# Designing a minibinder against Bacillus subtilis acylphosphatase

Target acylphosphatase sequence: MLQYRIIVDGRVQGVGFRYFVQMEADKRKLAGWVKNRDDGRVEILAEGPENALQSFVEAVKNGSPFSKVTDISVTESRSLEGHHRFSIVYS

Starting minibinder, 84 residues: QSLFEEALKILELMLKNIKGLSAEEKKKIQAELYNFKKELLRKVKEKKLTEEDKKKLRRVFRKYFGDDEEAFEEIIAAAEAAMQ

Structure prediction before any mutation:
């Protein structure tokens, strides 16, 4: 079980991208959250098995129809926050 | 896959993930939002999506998805492109 903190840059806010991220996390039974940052980027915290997290990152890189992912940064940690589900954090 | 088909998938995901409601409120809002989707699809198929139609649809969308208003505009743009 690992934690990935993911920062996504591009056309990723206001276009339903967080819902796409939640769907991809749910498919892989990952826990954590996704939120819009004040700087225009999207931040994701995802916890689960490494192979599921790696697959999830590839899906996020591909993005959704209205989004355009131009950059992605992943930070791995062994410190889990212990989330039980994957949630969208609003405003 | 067409842009409009992908737009409908995003809309469907958003409709499934509405939060902060009692069970009774969710049931009522699910009916309103499925009617929203149904009306949008019908208007696009008939090639008859007026400004008044968009105004009504935007009001419903903004009520539940105000943080993602650009998604609505992209859905409408995709719908209009599909009617060409």
């Amino acid at each position: 079980m690992l934690q990935y903190r993911i920062i996504v840059d591009g056309r990723v806010q206001g276009v339903g991208f967080r819902y796409f991220v939640q769907m991809e996390a749910d498919k892989r039974k990952l826990a954590g959250w996704v939120k819009n940052r004040d700087d225009g980027r999207v931040e994701i915290l995802a916890e689960g098995p490494e192979n599921a997290l790696q697959s999830f990152v590839e899906a996020v890189k591909n993005g959704s129809p209205f989004s355009k992912v131009t950059d992605i940064s992943v930070t791995e940690s062994r410190s889990l926050e212990g989330h039980h589900r994957f949630s969208i954090v609003y405003s | 896959q067409s842009l409009f088909e992908e737009a409908l998938k995003i809309l469907e995901l958003m409709l499934k993930n509405i939060k902060g409601l009692s069970a009774e409120e969710k049931k009522k809002i699910q009916a309103e939002l499925y009617n929203f989707k149904k009306e949008l699809l019908r208007k696009v198929k008939e090639k008859k999506l007026t400004e008044e139609d968009k105004k009504k649809l935007r009001r419903v969308f903004r009520k539940y998805f105000g943080d993602d208003e650009e998604a609505f505009e992209e859905i409408i743009a995709a719908a209009e492109a599909a009617m060409q």

The site on the target comprised a loop from Gln13 to Gly16, a helix running through Arg18, Tyr19, Gln22, Met23 and Asp26, and a loop bearing Pro65 and Phe66, along with Arg11 and Tyr90. The binder faced it mainly with helix 1, helix 4 and the loop leading into helix 4.

All structures and binding effects here came from computation, not experiment. Each step applied changes to the incumbent, the best design up to that point.

## The target helix and its preceding loop

Step 1 combined N17Y and E74N, and the variant was predicted to bind less avidly than the starting design. Binder Asn17 had rested against target Tyr19 and Gln22, while binder Glu74 had formed a salt bridge with target Arg11. The variant could not be placed reliably, so its contacts offered no explanation, and it was dropped.

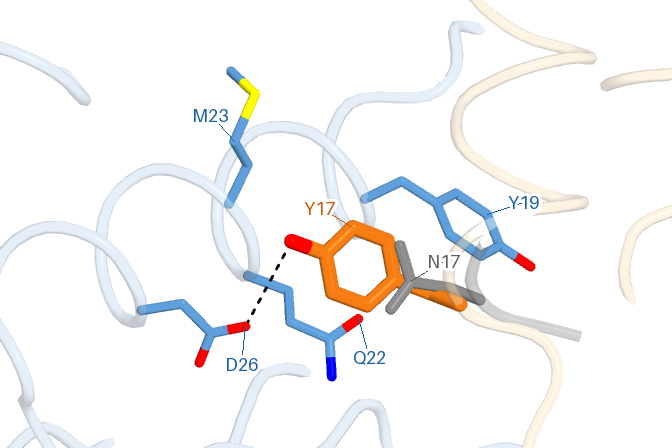
N17Y, with the old side chain in gray, the new one in orange, and target Tyr19, Gln22, Met23 and Asp26 in blue. Each close-up shows one of several predicted models, with close polar atoms joined by dashes; the text follows the consensus of the predictions, so the two can differ.

Step 2 made A7G and D68E, and predicted affinity rose. Binder Glu68 kept the aspartate's salt bridge to target Arg18 and hydrogen bond to the Gly16 backbone, adding a bond to the target's Val15 backbone and contact with its Tyr19. The extra methylene may have seated the carboxylate better against the loop. Credit could also belong to binder Gly7, which only grazed target Phe66 as binder Leu3 came into contact with that ring. Both changes were kept.

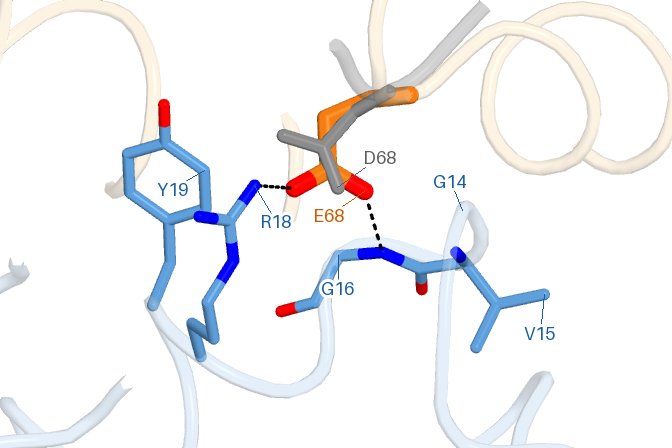
D68E beside target Gly14, Val15, Gly16, Arg18 and Tyr19.

Step 3 tried K19W and E68S, which on this prediction would make binding far weaker. Binder Lys19 had touched target Tyr90, and binder Glu68 had held the target loop. Serine is shorter and uncharged, and tryptophan may have been hard to accommodate, but with no trustworthy model of the complex these remained guesses. The incumbent stood.

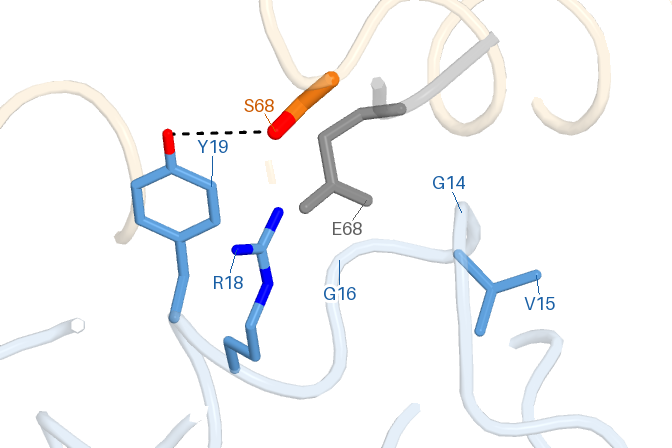
E68S with target Gly14 to Gly16, Arg18 and Tyr19.

Step 4 paired K19E with E74A, giving a variant likely to bind less avidly than the incumbent. Binder Glu19 merely brushed target Tyr90 and its neighbours, while binder Ala74 still touched target Phe66 but gave up the salt bridge to Arg11. Either loss could have mattered, and neither change was retained.

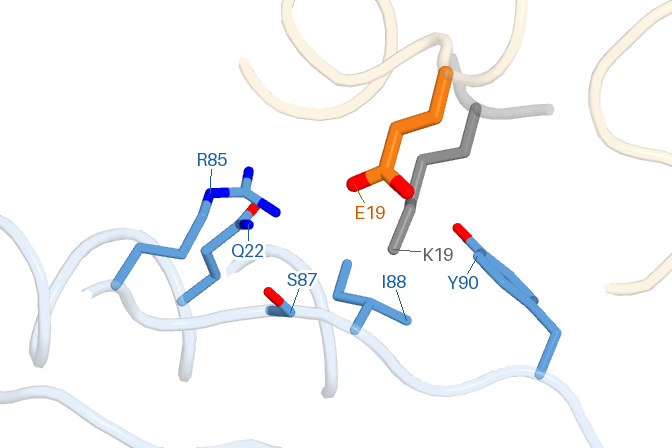
K19E near target Gln22, Arg85, Ile88 and Tyr90.

Step 5 brought E6K and N17Y, and computed affinity rose sharply. Binder Lys6 lay against target Pro65, as glutamate had. Binder Asn17 had reached only target Tyr19 and Gln22, whereas tyrosine extended along that helix to Met23 and hydrogen-bonded to Asp26. A broad ring with a polar tip plausibly suited this mixed surface, although its effect was not isolated. The contrast with step 1 suggested that the accompanying changes mattered. This variant became the incumbent.

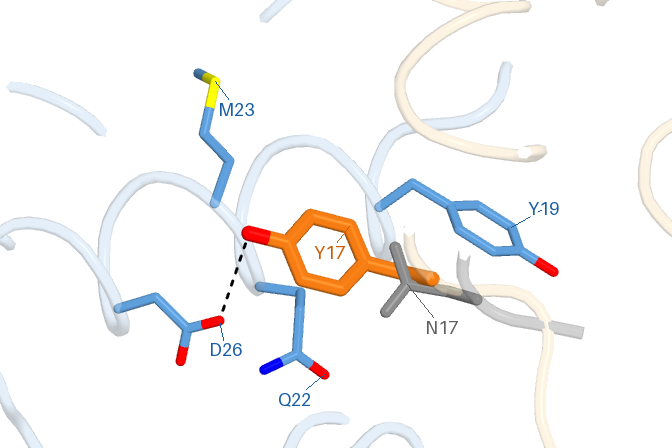
N17Y alongside target Tyr19, Gln22, Met23 and Asp26.

## Around target Tyr19 and Phe66

Step 6 introduced L13I and A23P, which were predicted to make binding slightly stronger. Binder Ile13 touched target Tyr19 and Met23 just as leucine had, and binder Pro23, in helix 2, had no lasting contact with the target. Binder Ile10 picked up target Gly16 and Phe66, perhaps through a small adjustment of helix 1. Both changes went forward.

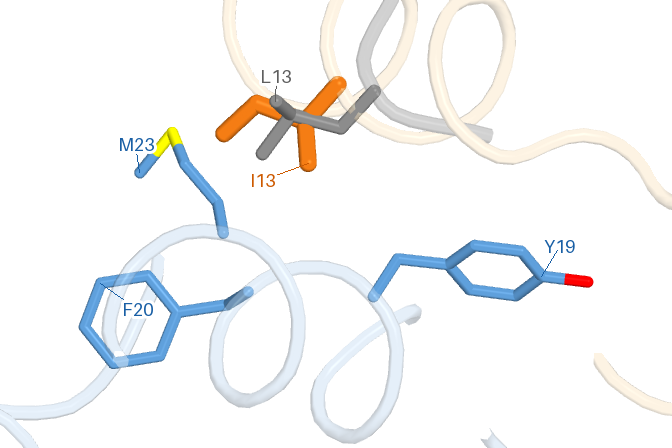
L13I with target Tyr19, Phe20 and Met23.

Step 7 combined S2T, I10L, E74N and I75M in a variant expected to bind slightly more avidly. Binder Leu10, Asn74 and Met75 all stayed against target Phe66, and binder Thr2 lay outside the interface. The leucine lost contact with target Gly16, and the asparagine lost the salt bridge to target Arg11. The contacts did not explain the gain, but that bridge appeared dispensable here. All four changes were adopted.

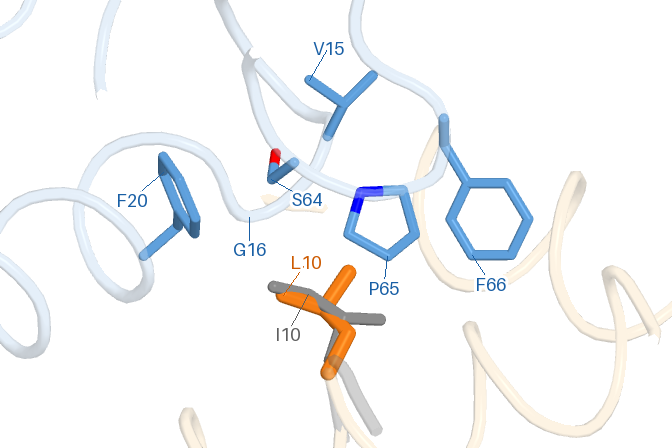
I10L near target Gly16, Phe20, Pro65 and Phe66.

Step 8 made M14W and F65Y, and modelled affinity fell steeply. Both enlarged binder side chains still touched target Tyr19, but binder Tyr17 no longer did. Binder Leu3 and Lys6 also came away from target Phe66 and Pro65, respectively. The added bulk may have displaced helix 1, and the pair was discarded.

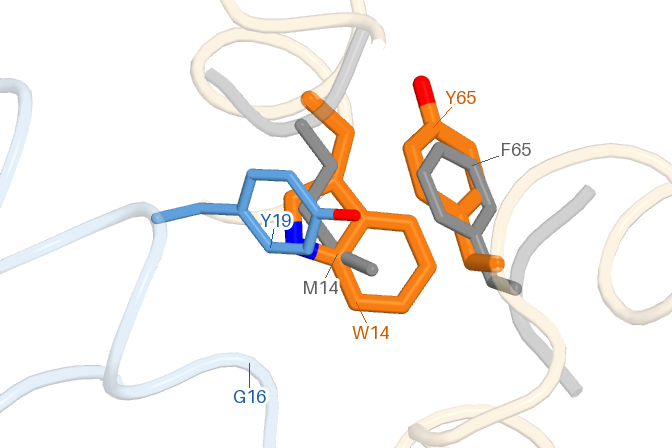
M14W and F65Y beside target Gly16 and Tyr19.

Step 9 tried Y17V and M75L, which on this prediction would weaken binding. Binder Val17 retained contact with target Tyr19, Gln22 and Met23 but could neither reach nor hydrogen-bond to Asp26. Binder Lys19 formed a salt bridge with that aspartate instead, apparently without making up the difference, while binder Leu75 stayed on target Phe66. The incumbent was unchanged.

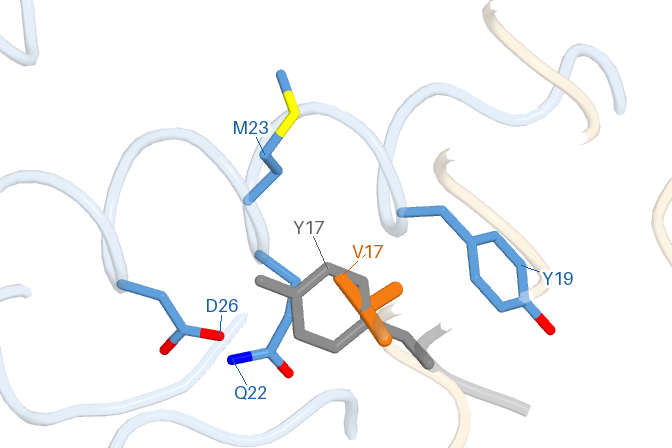
Y17V with target Tyr19, Gln22, Met23 and Asp26.

## The edges of the interface

Step 10 applied I18K, I29M, R59K and F61W, and predicted affinity rose. None of these positions had made a lasting target contact, and afterwards only binder Lys18 so much as grazed target Tyr19. Elsewhere, binder Glu70 gained contact with target Arg11, and binder Lys19 left target Tyr90. The benefit may have been indirect, arising within the binder's own fold. All four changes entered the incumbent.

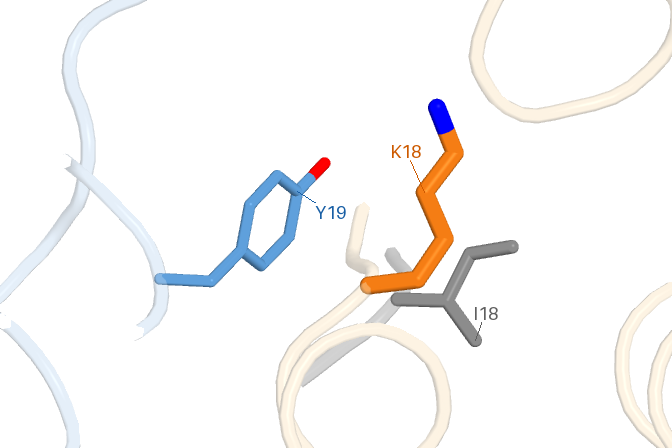
I18K near target Tyr19.

Step 11 combined L3K, I13T, E70G and A81K, and the variant was likely to bind about as well as the incumbent. Binder Lys3 and Thr13 kept their predecessors' partners, and binder Lys81 stayed outside the interface. Binder Gly70 lost the packing against target Arg11 and Val15 but preserved the main-chain hydrogen bond to target Gly14, which requires no side chain. The changes were not carried forward.

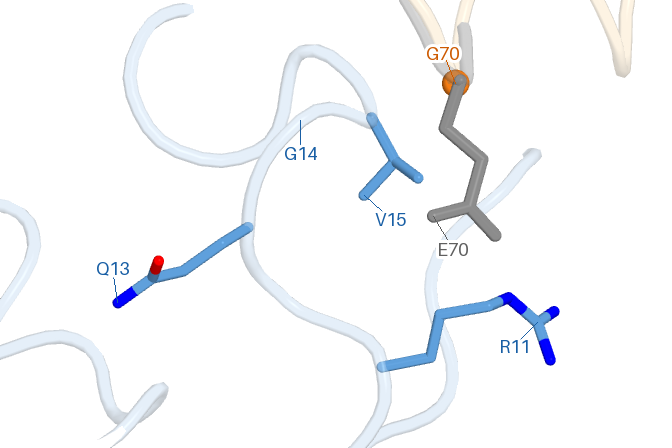
E70G beside target Arg11, Gln13, Gly14 and Val15.

## Along the target helix, from Arg18 to Asp26

Step 12 made Y17K and F65L, which were predicted to make binding much weaker. Binder Lys17 replaced the tyrosine's packing and hydrogen bond at target Asp26 with a salt bridge, while binder Leu65 scarcely reached target Tyr19. Pairing charges apparently could not offset the removal of two aromatic rings, and the variant was set aside.

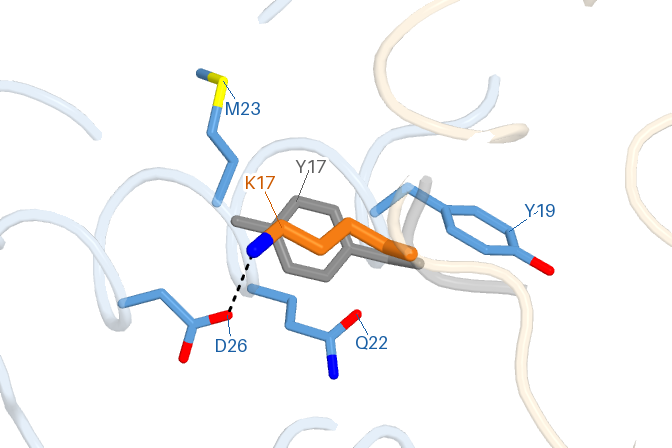
Y17K with target Tyr19, Gln22, Met23 and Asp26.

Step 13 paired E68W with N74M, and computed affinity fell sharply. Binder Trp68 lay against target Tyr19 and Tyr90, without the glutamate's bonds to the target loop backbone or Arg18. Binder position 74 moved from target Phe66 to Gly14 and Val15, and binder Tyr17 lost its bond to target Asp26. A bulky ring with no oxygen to accept hydrogen bonds may have shifted the whole interface. Neither change was kept.

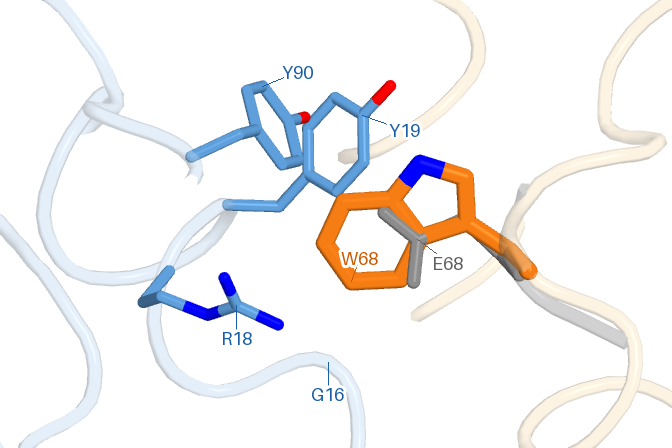
E68W with target Gly16, Arg18, Tyr19 and Tyr90, the old binder overlaid on the new pose.

Step 14 introduced L10M, Y17L, P23A and R42K, for a variant expected to bind less avidly. Binder Leu17, like valine, covered part of the target helix but missed Asp26, a plausible cause. Binder Met10 added contact with target Pro65, and binder positions 23 and 42 remained off the interface. The incumbent held.

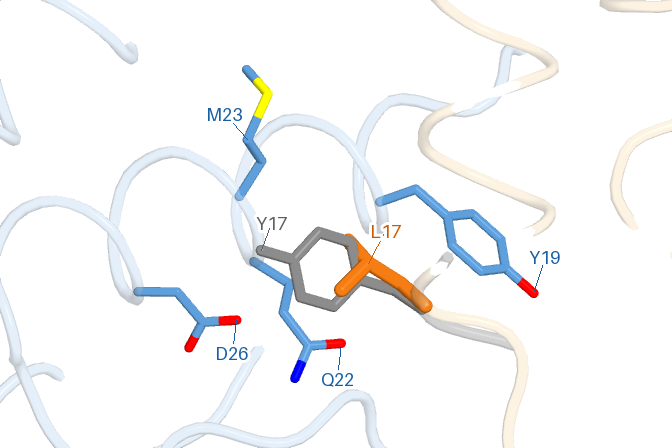
Y17L alongside target Tyr19, Gln22, Met23 and Asp26.

Step 15 made K6M and Y17S, and predicted affinity fell. Binder Ser17 hydrogen-bonded to target Gln22 and the helix backbone, but missed Asp26 and packed only against Tyr19. Binder Met6 reached target Phe66 as binder Leu3 lost it. The new polar bonds seemed a poor exchange for the ring's coverage, and both changes were dropped.

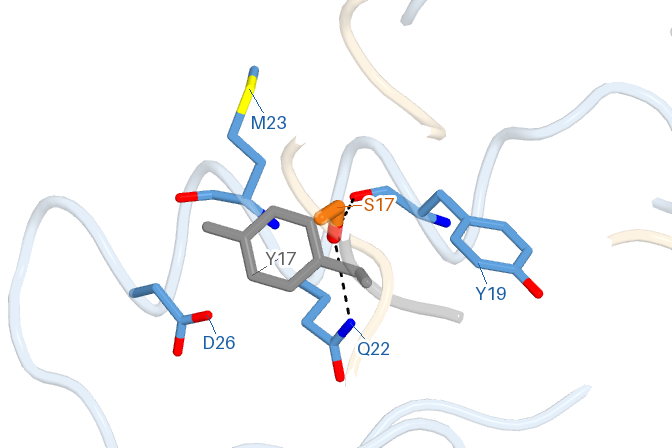
Y17S with target Tyr19, Gln22, Met23 and Asp26.

## Binder helix 4 and the target loops

Step 16 combined E68N, E70L, A71L and N74Y, which on this prediction would leave binding about the same. Binder Asn68 lost the salt bridge to target Arg18 yet kept the hydrogen bonds to the target's Val15 and Gly16 backbone. Binder Leu70 lost its main-chain bond to target Gly14, while binder Leu71 gained target Phe66 and binder Tyr74 gained target Arg11 and Val15. Either the lost bonds mattered little or the added packing compensated. The incumbent remained.

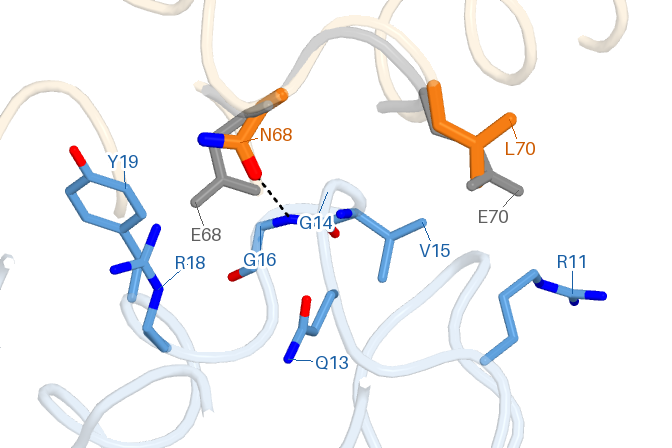
E68N and E70L beside target Arg11, Gln13 to Gly16, Arg18 and Tyr19.

## The whole interface

The best design came from step 10 and was predicted to bind far better than the start, with a confidently modelled interface. It carried S2T, E6K, A7G, I10L, L13I, N17Y, I18K, A23P, I29M, R59K, F61W, D68E, E74N and I75M.

Final sequence: QTLFEKGLKLLEIMLKYKKGLSPEEKKKMQAELYNFKKELLRKVKEKKLTEEDKKKLRKVWRKYFGDEEEAFENMIAAAEAAMQ

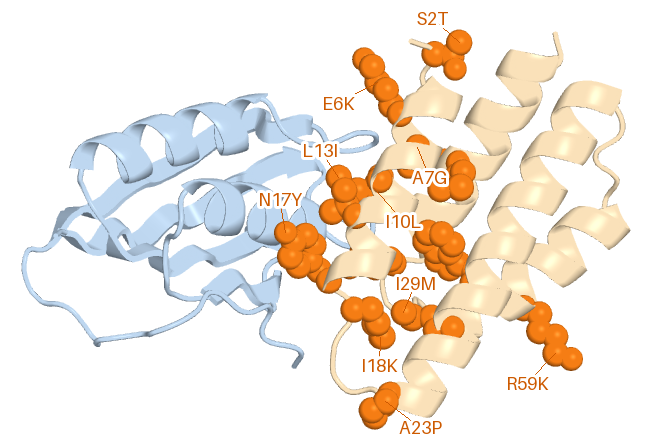
The final complex, with the target in pale blue, the binder in pale orange and side chains that differ from the start as orange spheres.

Although changes always came in groups, the predictions favored two anchors. One was tyrosine at binder position 17, lying along the target helix and hydrogen-bonding to Asp26. The other was a hydrogen-bond acceptor at binder position 68 that reached the backbone of target Val15 and Gly16. Glutamate did so while pairing with target Arg18, and asparagine was tolerated alongside extra packing.

Around these, the predictions favored moderately sized nonpolar side chains at binder positions 10 and 75 against target Phe66, and binder Met14 and Phe65 against target Tyr19. Binder positions 70 and 71 met target Gly14 through their backbone and, like 3, 13 and 74, accepted varied side chains. The predictions disfavored designs that replaced binder Tyr17 with valine, leucine, serine or lysine, put serine or tryptophan at position 68, or enlarged positions 14 and 65 together.